Interviewer: The target is bacterial signal peptidase I, the membrane enzyme that cuts signal peptides from exported proteins.

Its sequence is: MRTALRDTGETIITAVVIFLVLQGTTQNFLIEGSSMVPTLVDEERMLVNRFVYIQSPISLFGNDRYLFGGPRRGDIVVFHPPTGSETDFVKRIIGVPGDWIDLDGESVYVNGVKTTYVDGSTARRHEDYPAQVPEGEYFVLGDNRRVSIDSRNWGFVQADELVGRTWIVWWPFTEFQLYS

The starting design, a minibinder of 65 residues, is: HSEEGRKRRAKEFAAETAEPLAEIAEYLEEAIEEEGPGNKVLQTLLFIVKLFIFHNKFIVFLLSQ

A model of the two together, with the target as the first chain:
Amino acid sequence: MRTALRDTGETIITAVVIFLVLQGTTQNFLIEGSSMVPTLVDEERMLVNRFVYIQSPISLFGNDRYLFGGPRRGDIVVFHPPTGSETDFVKRIIGVPGDWIDLDGESVYVNGVKTTYVDGSTARRHEDYPAQVPEGEYFVLGDNRRVSIDSRNWGFVQADELVGRTWIVWWPFTEFQLYS
Amino acid sequence: HSEEGRKRRAKEFAAETAEPLAEIAEYLEEAIEEEGPGNKVLQTLLFIVKLFIFHNKFIVFLLSQ
């Protein structure tokens, strides 16, 4: 004979474990602005996985201390911007260390491969490109390429300024989505 | 920055999540009424949401000391 106490106890324990894991591994952010439209829309609330980019404090070489592989091309990341703003930014990693980034007035190229078509917003290219992404740095763009102010404007993002990777949009519920 | 800045951010975070969490809890309670109390998934989700609601209220209380 099963008892309601056992079933209730399993539910409570499960919920507490899930809650503690979320509290320890994620951070909630409110989306402000349009730089990631249509992927992230103003007023959405998301959880950012802070655990995936954890670095070991112990390293005899100090190069790649990521326990779980580090930031990947295509990750949507939250970071402290190099502009000195107190507000964290959210952008997509387009270039990782070693990648060659080239920009023209219509497209962004990574290692010679067109990543997107940009309609008119980047007509003037700096002599700084093409450029190779340095070790410990990332090239990021907003998904709303015409609107976003991103690495095209202020350069690469330092790895140690990354807060984490976007995981879930949980509110409004009609916009619920998981990100890889 | 300052301790006041950190406290302000924590209160803003709690305020940003309070209304959505309450709406989700109401939705889950209505769903449990419809299906009955035996749905472990709905009960687990509701308890998780209640833990977040409690946590937010507790943090606001502590920061108000």
């Amino acid at each position: 004979m099963r008892t309601a106490l056992r079933d209730t106890g399993e539910t409570i324990i499960t919920a507490v474990v899930i809650f503690l894991v979320l509290q320890g591994t994620t951070q909630n952010f409110l989306i402000e602005g349009s730089s990631m439209v249509p992927t992230l829309v103003d007023e959405e609330r998301m959880l950012v996985n802070r655990f995936v980019y954890i670095q070991s404090p112990i390293s005899l070489f100090g190069n790649d201390r990521y326990l779980f592989g580090g930031p990947r091309r295509g990750d949507i990341v939250v970071f402290h911007p190099p502009t000195g703003s107190e507000t964290d930014f959210v952008k997509r990693i387009i270039g990782v260390p070693g990648d060659w980034i080239d920009l023209d007035g219509e497209s962004v190229y990574v290692n010679g491969v067109k990543t997107t078509y940009v309609d008119g917003s980047t007509a003037r290219r700096h002599e700084d490109y093409p450029a190779q992404v340095p070790e410990g740095e990332y090239f990021v763009l907003g998904d709303n390429r015409r609107v976003s102010i991103d690495s095209r404007n202020w350069g690469f993002v330092q790895a140690d300024e990354l807060v984490g990777r976007t995981w879930i949009v949980w509110w409004p519920f009609t916009e619920f989505q998981l990100y890889s | 920055h300052s301790e006041e800045g950190r406290k302000r951010r924590a209160k803003e975070f709690a305020a940003e999540t309070a209304e959505p969490l309450a709406e989700i809890a109401e939705y889950l309670e209505e769903a449990i009424e419809e299906e009955g109390p035996g749905n472990k998934v709905l009960q687990t989700l509701l308890f998780i949401v209640k833990l977040f609601i409690f946590h937010n209220k507790f943090i606001v209380f502590l920061l108000s000391q």

What does the site look like?

Designer: It includes a largely hydrophobic helix with acidic residues near its beginning, plus strands and loops that include a pair of adjacent tryptophans. The binder's second helix lies along the target helix, while its first helix meets the strands and tryptophans. All structures and binding effects here are computed, not measured.

Interviewer: Each step alters the best design so far, the parent. What happens with the first change, L51F?

Designer: Binder L51, in the second helix, rests against the target's A15, V16 and F19. Phenylalanine is predicted to impair binding. The variant cannot be placed reliably on the target, perhaps because a rigid ring fits poorly where leucine sits between the helices.

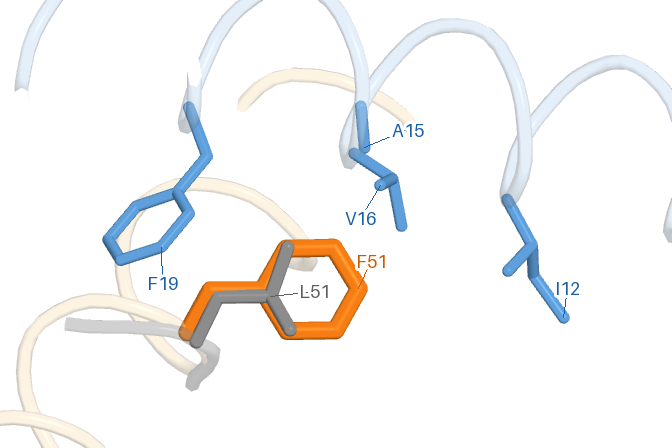
L51F is shown with the old side chain in gray, the new one in orange, and target residues I12, A15, V16 and F19 in blue. The close-ups each come from a single predicted structure, whose polar contacts are dashed; the text goes by what most predictions agree on, which may be fewer bonds.

Interviewer: What about K40E, earlier in that helix?

Designer: Binder K40 lies against target D7 and forms salt bridges with D7 and E10. The change is expected to reduce affinity sharply. No dependable binding arrangement emerges, and the likely cause is that reversing the charge turns attraction to this acidic patch into repulsion.

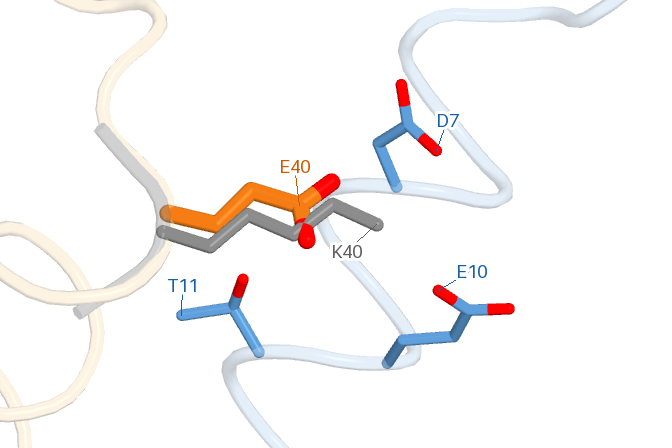
K40E is overlaid on the parent's pose, with target D7, E10 and T11.

Interviewer: How does P20F fare in the first helix?

Designer: The binder's proline touches target R45, W170 and W171. With phenylalanine, predicted binding is weaker. The new ring finds no lasting contact, and binder E23 and I24 lose their hold on the tryptophans. Compact proline may let this stretch approach more closely.

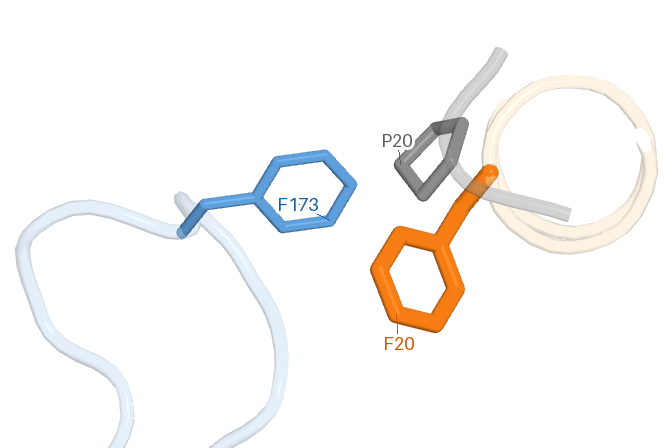
P20F appears with target F173, the parent laid onto the variant's pose.

Interviewer: And next door, L21K?

Designer: Binder L21 only grazes target W170. Lysine is predicted to be deleterious. It does lie against W170, but the binder shifts, and its F47 trades target A15 for T11. Accommodating a charge here may disturb the fit of both helices.

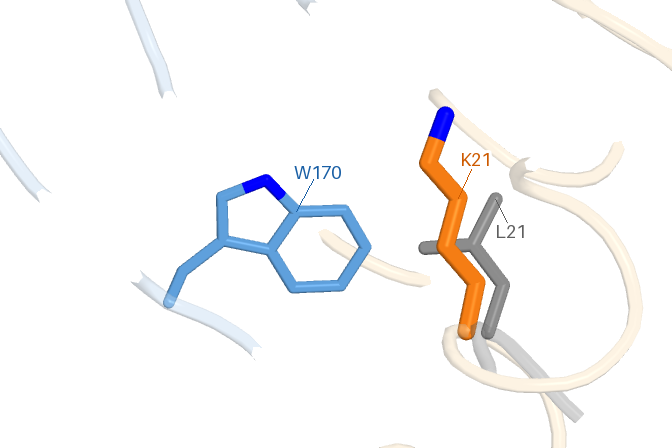
L21K is shown beside target W170.

Interviewer: What does E16L do?

Designer: Binder E16 touches target L30 and has a backbone hydrogen bond to target R45. The change is predicted to be neutral. Leucine keeps both interactions, though binder P20 loses contact with R45. The charge seems dispensable, as suits a bond made through the backbone. The parent keeps its glutamate.

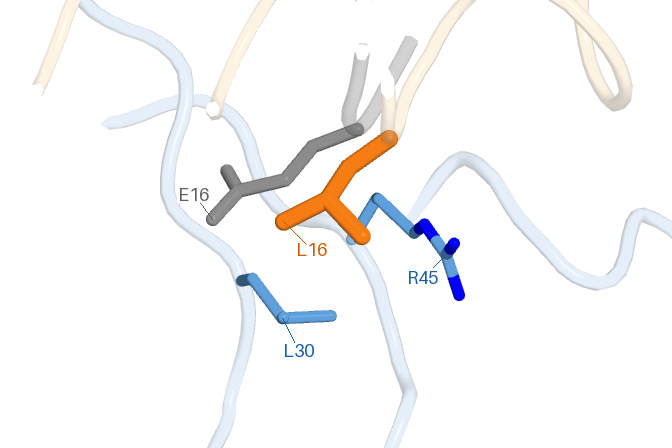
E16L is shown with target L30 and R45.

Interviewer: Back in the second helix, what about I48L?

Designer: Binder I48 sits against target A15 and I18. Predicted binding is essentially unchanged. Leucine retains those contacts and also reaches target F19, suggesting that either isomer covers this nonpolar surface adequately. The change is not carried forward.

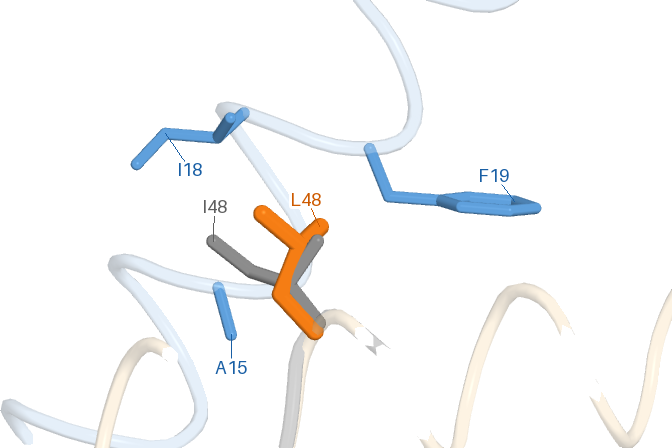
I48L appears among target A15, I18 and F19.

Interviewer: What follows from L51E?

Designer: This replaces the leucine that meets target A15, V16 and F19, and it is predicted to diminish binding greatly. The variant has no trustworthy placement. Burying a carboxylate among nonpolar groups probably strips away its water without supplying a partner in return.

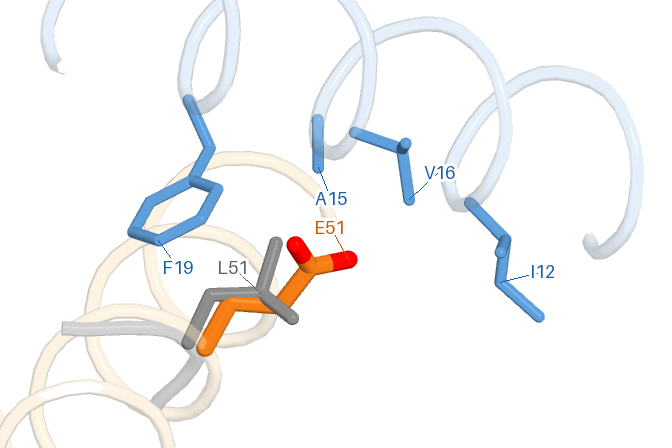
L51E is overlaid on the parent's pose, with target I12, A15, V16 and F19.

Interviewer: And L51W?

Designer: Again the starting point is leucine against target A15, V16 and F19. Predicted binding is far weaker, and where the binder would sit is uncertain. Tryptophan fares worse than phenylalanine, which suggests that this position limits size as well as polarity.

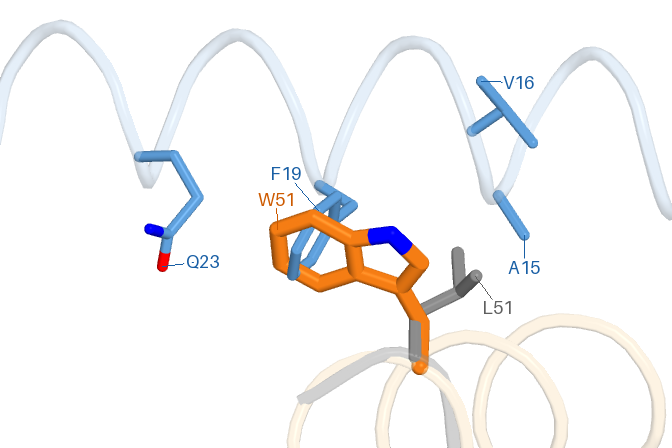
L51W is overlaid on the parent's pose, with target A15, V16, F19 and Q23.

Interviewer: What happens with E3R?

Designer: Binder E3, in the N-terminal loop, has no consistent contact with the target. Arginine is expected to enhance affinity. It has no consistent partner either, so the contacts do not explain the gain. The E3R design becomes the parent.

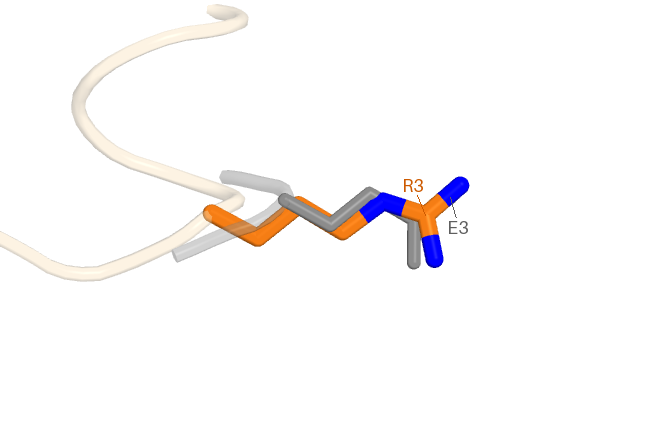
E3R is shown with no target residue close enough to draw.

Interviewer: On that parent, how does A10G do?

Designer: Binder A10, in the first helix, makes no stable target contact. Glycine is predicted to be neutral. It also lacks a partner, but the binder shifts: its E4 hydrogen bonds to target S35, its R6 touches target E32, and its K7 meets target F29. Glycine's flexibility may offset those additions. The parent keeps alanine.

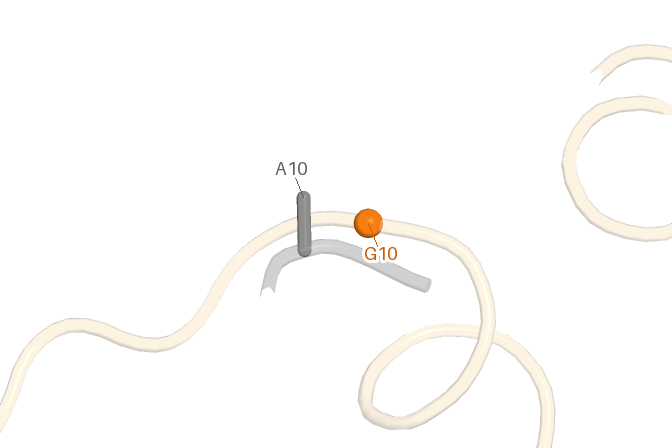
A10G is shown without target residues, as none lies near enough.

Interviewer: What about L51P?

Designer: Replacing the leucine that contacts target A15, V16 and F19 with proline is predicted to impair binding severely. Proline touches target A15, I18 and F19, but with the binder in a different arrangement. Lacking a backbone amide hydrogen, it probably distorts the helix, so being nonpolar and compact seems insufficient here.

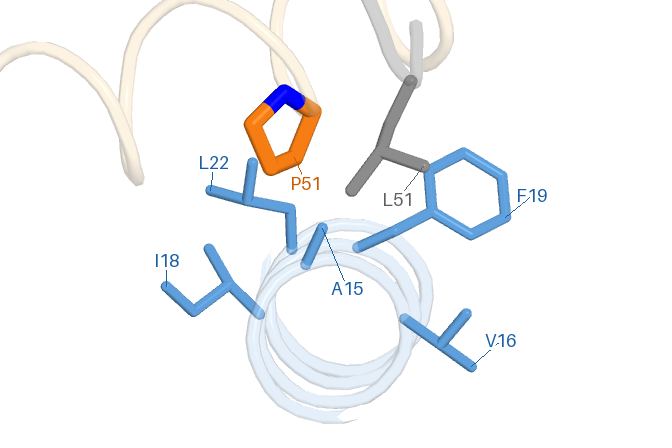
L51P appears with target A15, V16, I18, F19 and L22.

Interviewer: How does T44N turn out?

Designer: Binder T44 nestles against target T14 and A15. Asparagine is predicted to be strongly deleterious, and no reliable complex emerges. Threonine offers a methyl group for close packing, whereas asparagine's polar amide may go unsatisfied between the helices.

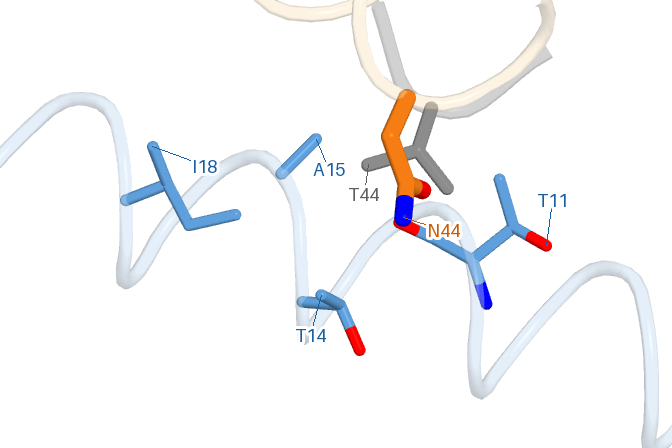
T44N is overlaid on the parent's pose, with target T11, T14, A15 and I18.

Interviewer: And E23K, in the first helix?

Designer: Binder E23 leans on target W171. Lysine is expected to reduce affinity. Yet it still touches W171, and binder K40 gains a salt bridge with target E10 relative to the parent. These contacts leave the decline unexplained.

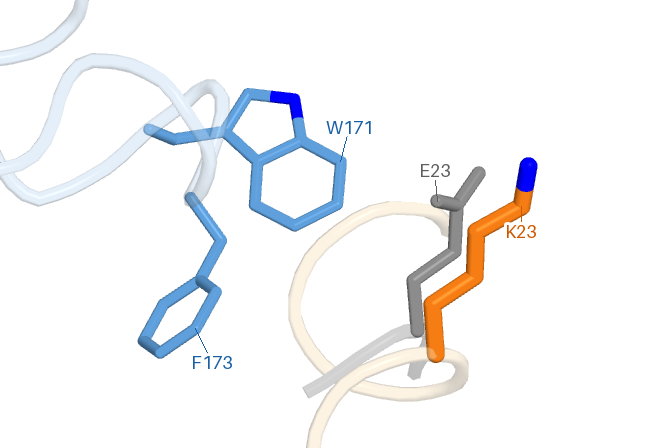
E23K is shown with target W171 and F173.

Interviewer: What does K7L do?

Designer: Binder K7 sits in a short strand before the first helix, without a settled target contact. Leucine is predicted to boost binding greatly. It tucks among target F29, I31, M46, V78, D88, F89 and V90, and its backbone hydrogen bonds to that of D88. The likely reason is that leucine fills a mostly hydrophobic pocket where a charge would be costly to bury.

The binder also shifts. Its S2 pairs backbones with target S34, and its R3 gains a backbone hydrogen bond to target K91, while nearing the like charge of target R124. Binder T17 loses contact with target W170, as does binder P20 with target R45. E3R+K7L is now the parent.

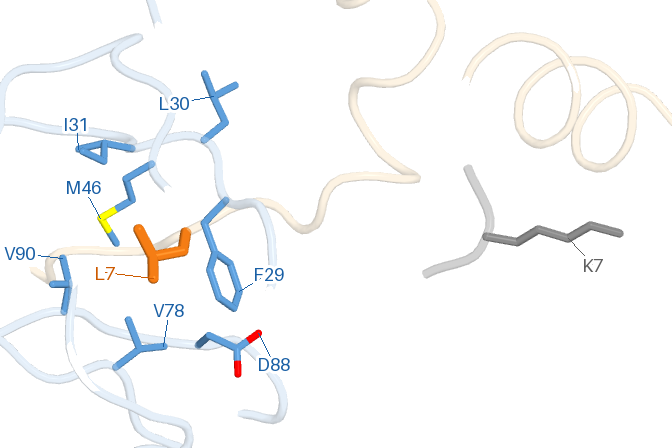
K7L appears with target F29, L30, I31, M46, V78, D88 and V90, the earlier binder laid onto the new pose.

Interviewer: From there, what about E23M?

Designer: The binder's glutamate still rests on target W171. With methionine, predicted binding stays about the same. The W171 contact persists, and binder R3 is no longer close to target R124. Position 23 apparently needs no negative charge but may dislike a positive one, although lysine is judged against a different parent. Glutamate stays.

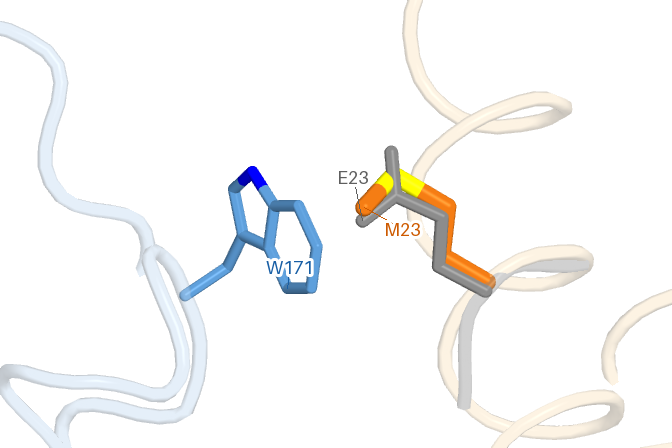
E23M is shown beside target W171.

Interviewer: And its neighbor, I24W?

Designer: Binder I24 contacts target W170 and W171. The change is predicted to be neutral. Tryptophan keeps both, reaches target F173 and F176, and hydrogen bonds to the backbone of W170, while binder T17 regains W170. The cost of accommodating the ring may cancel its extra contacts, and the parent is unchanged.

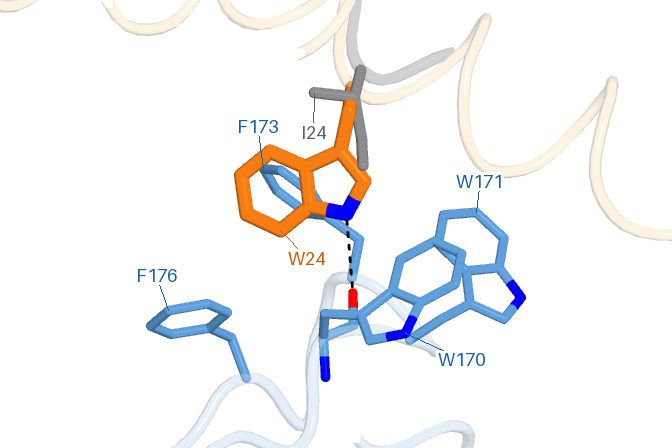
I24W appears with target W170, W171, F173 and F176.

Interviewer: What happens with L7E?

Designer: Binder L7 occupies the pocket that includes target F29, I31, M46 and V90, and pairs backbones with target D88. Glutamate is expected to reduce affinity drastically. It holds no stable contact, and the binder shifts, losing the hydrogen bonds of its S2 and R3 to target S34 and K91, although its T17 regains target W170. As with lysine, charge seems to keep this residue out of the pocket. Leucine stays.

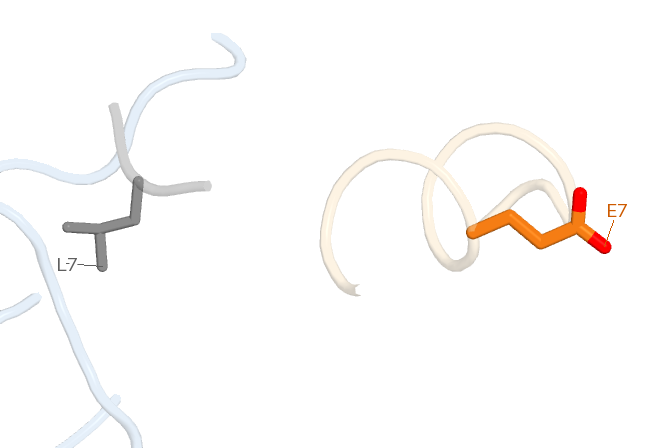
L7E is shown with the parent laid onto the new pose and no target residue near enough to draw.

Interviewer: Which design is best overall?

Designer: It is E3R+K7L, whose predicted binding is far stronger than the starting design's.

Its sequence is: HSREGRLRRAKEFAAETAEPLAEIAEYLEEAIEEEGPGNKVLQTLLFIVKLFIFHNKFIVFLLSQ

Its interface is modelled with confidence. Besides the helical contacts, the binder's N-terminal segment runs along the target, with backbone hydrogen bonds joining binder S2, R3, G5, R6, L7, R8 and A10 to target S34, I149, V90, E32, D88, L30 and N28, respectively. Binder R8 and R9 add salt bridges to target E32 and D88.

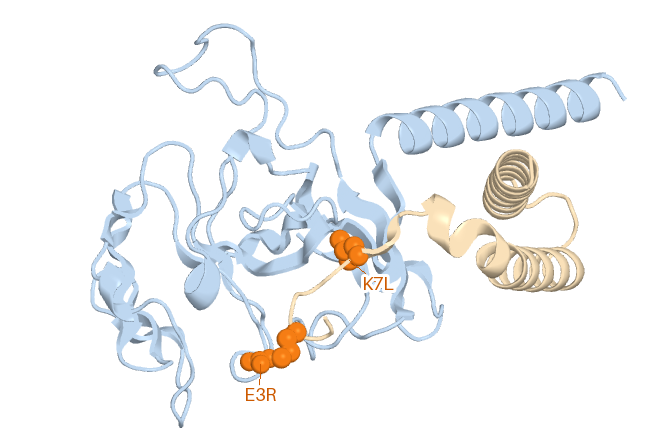
The final complex shows the target in pale blue and the binder in pale orange, with the E3R and K7L side chains as orange spheres.

Interviewer: So what does this target want from a binder?

Designer: The predictions favor leucine at binder position 7, seated in the hydrophobic pocket, with the surrounding backbone hydrogen bonded to the target. They also prefer arginine to glutamate at position 3. In the final complex it touches target V147 and I149, though its predicted benefit appears before those contacts do.

Along the target helix, they favor a positive charge at binder position 40 facing the acidic patch, threonine at 44, isoleucine or leucine at 48, and leucine at 51. Binder F47, F52 and H55 complete that face, and binder F13 covers the target strands, but no step tests them individually. Beside the target tryptophans, the predictions prefer proline at binder position 20 and leucine at 21, while 16, 23 and 24 allow some variation without gain.

They argue against either charge at binder position 7, an acid at 40, asparagine at 44, a bulky ring at 20, and lysine at 21 or 23. At 51, they disfavor aromatic bulk, negative charge and proline alike.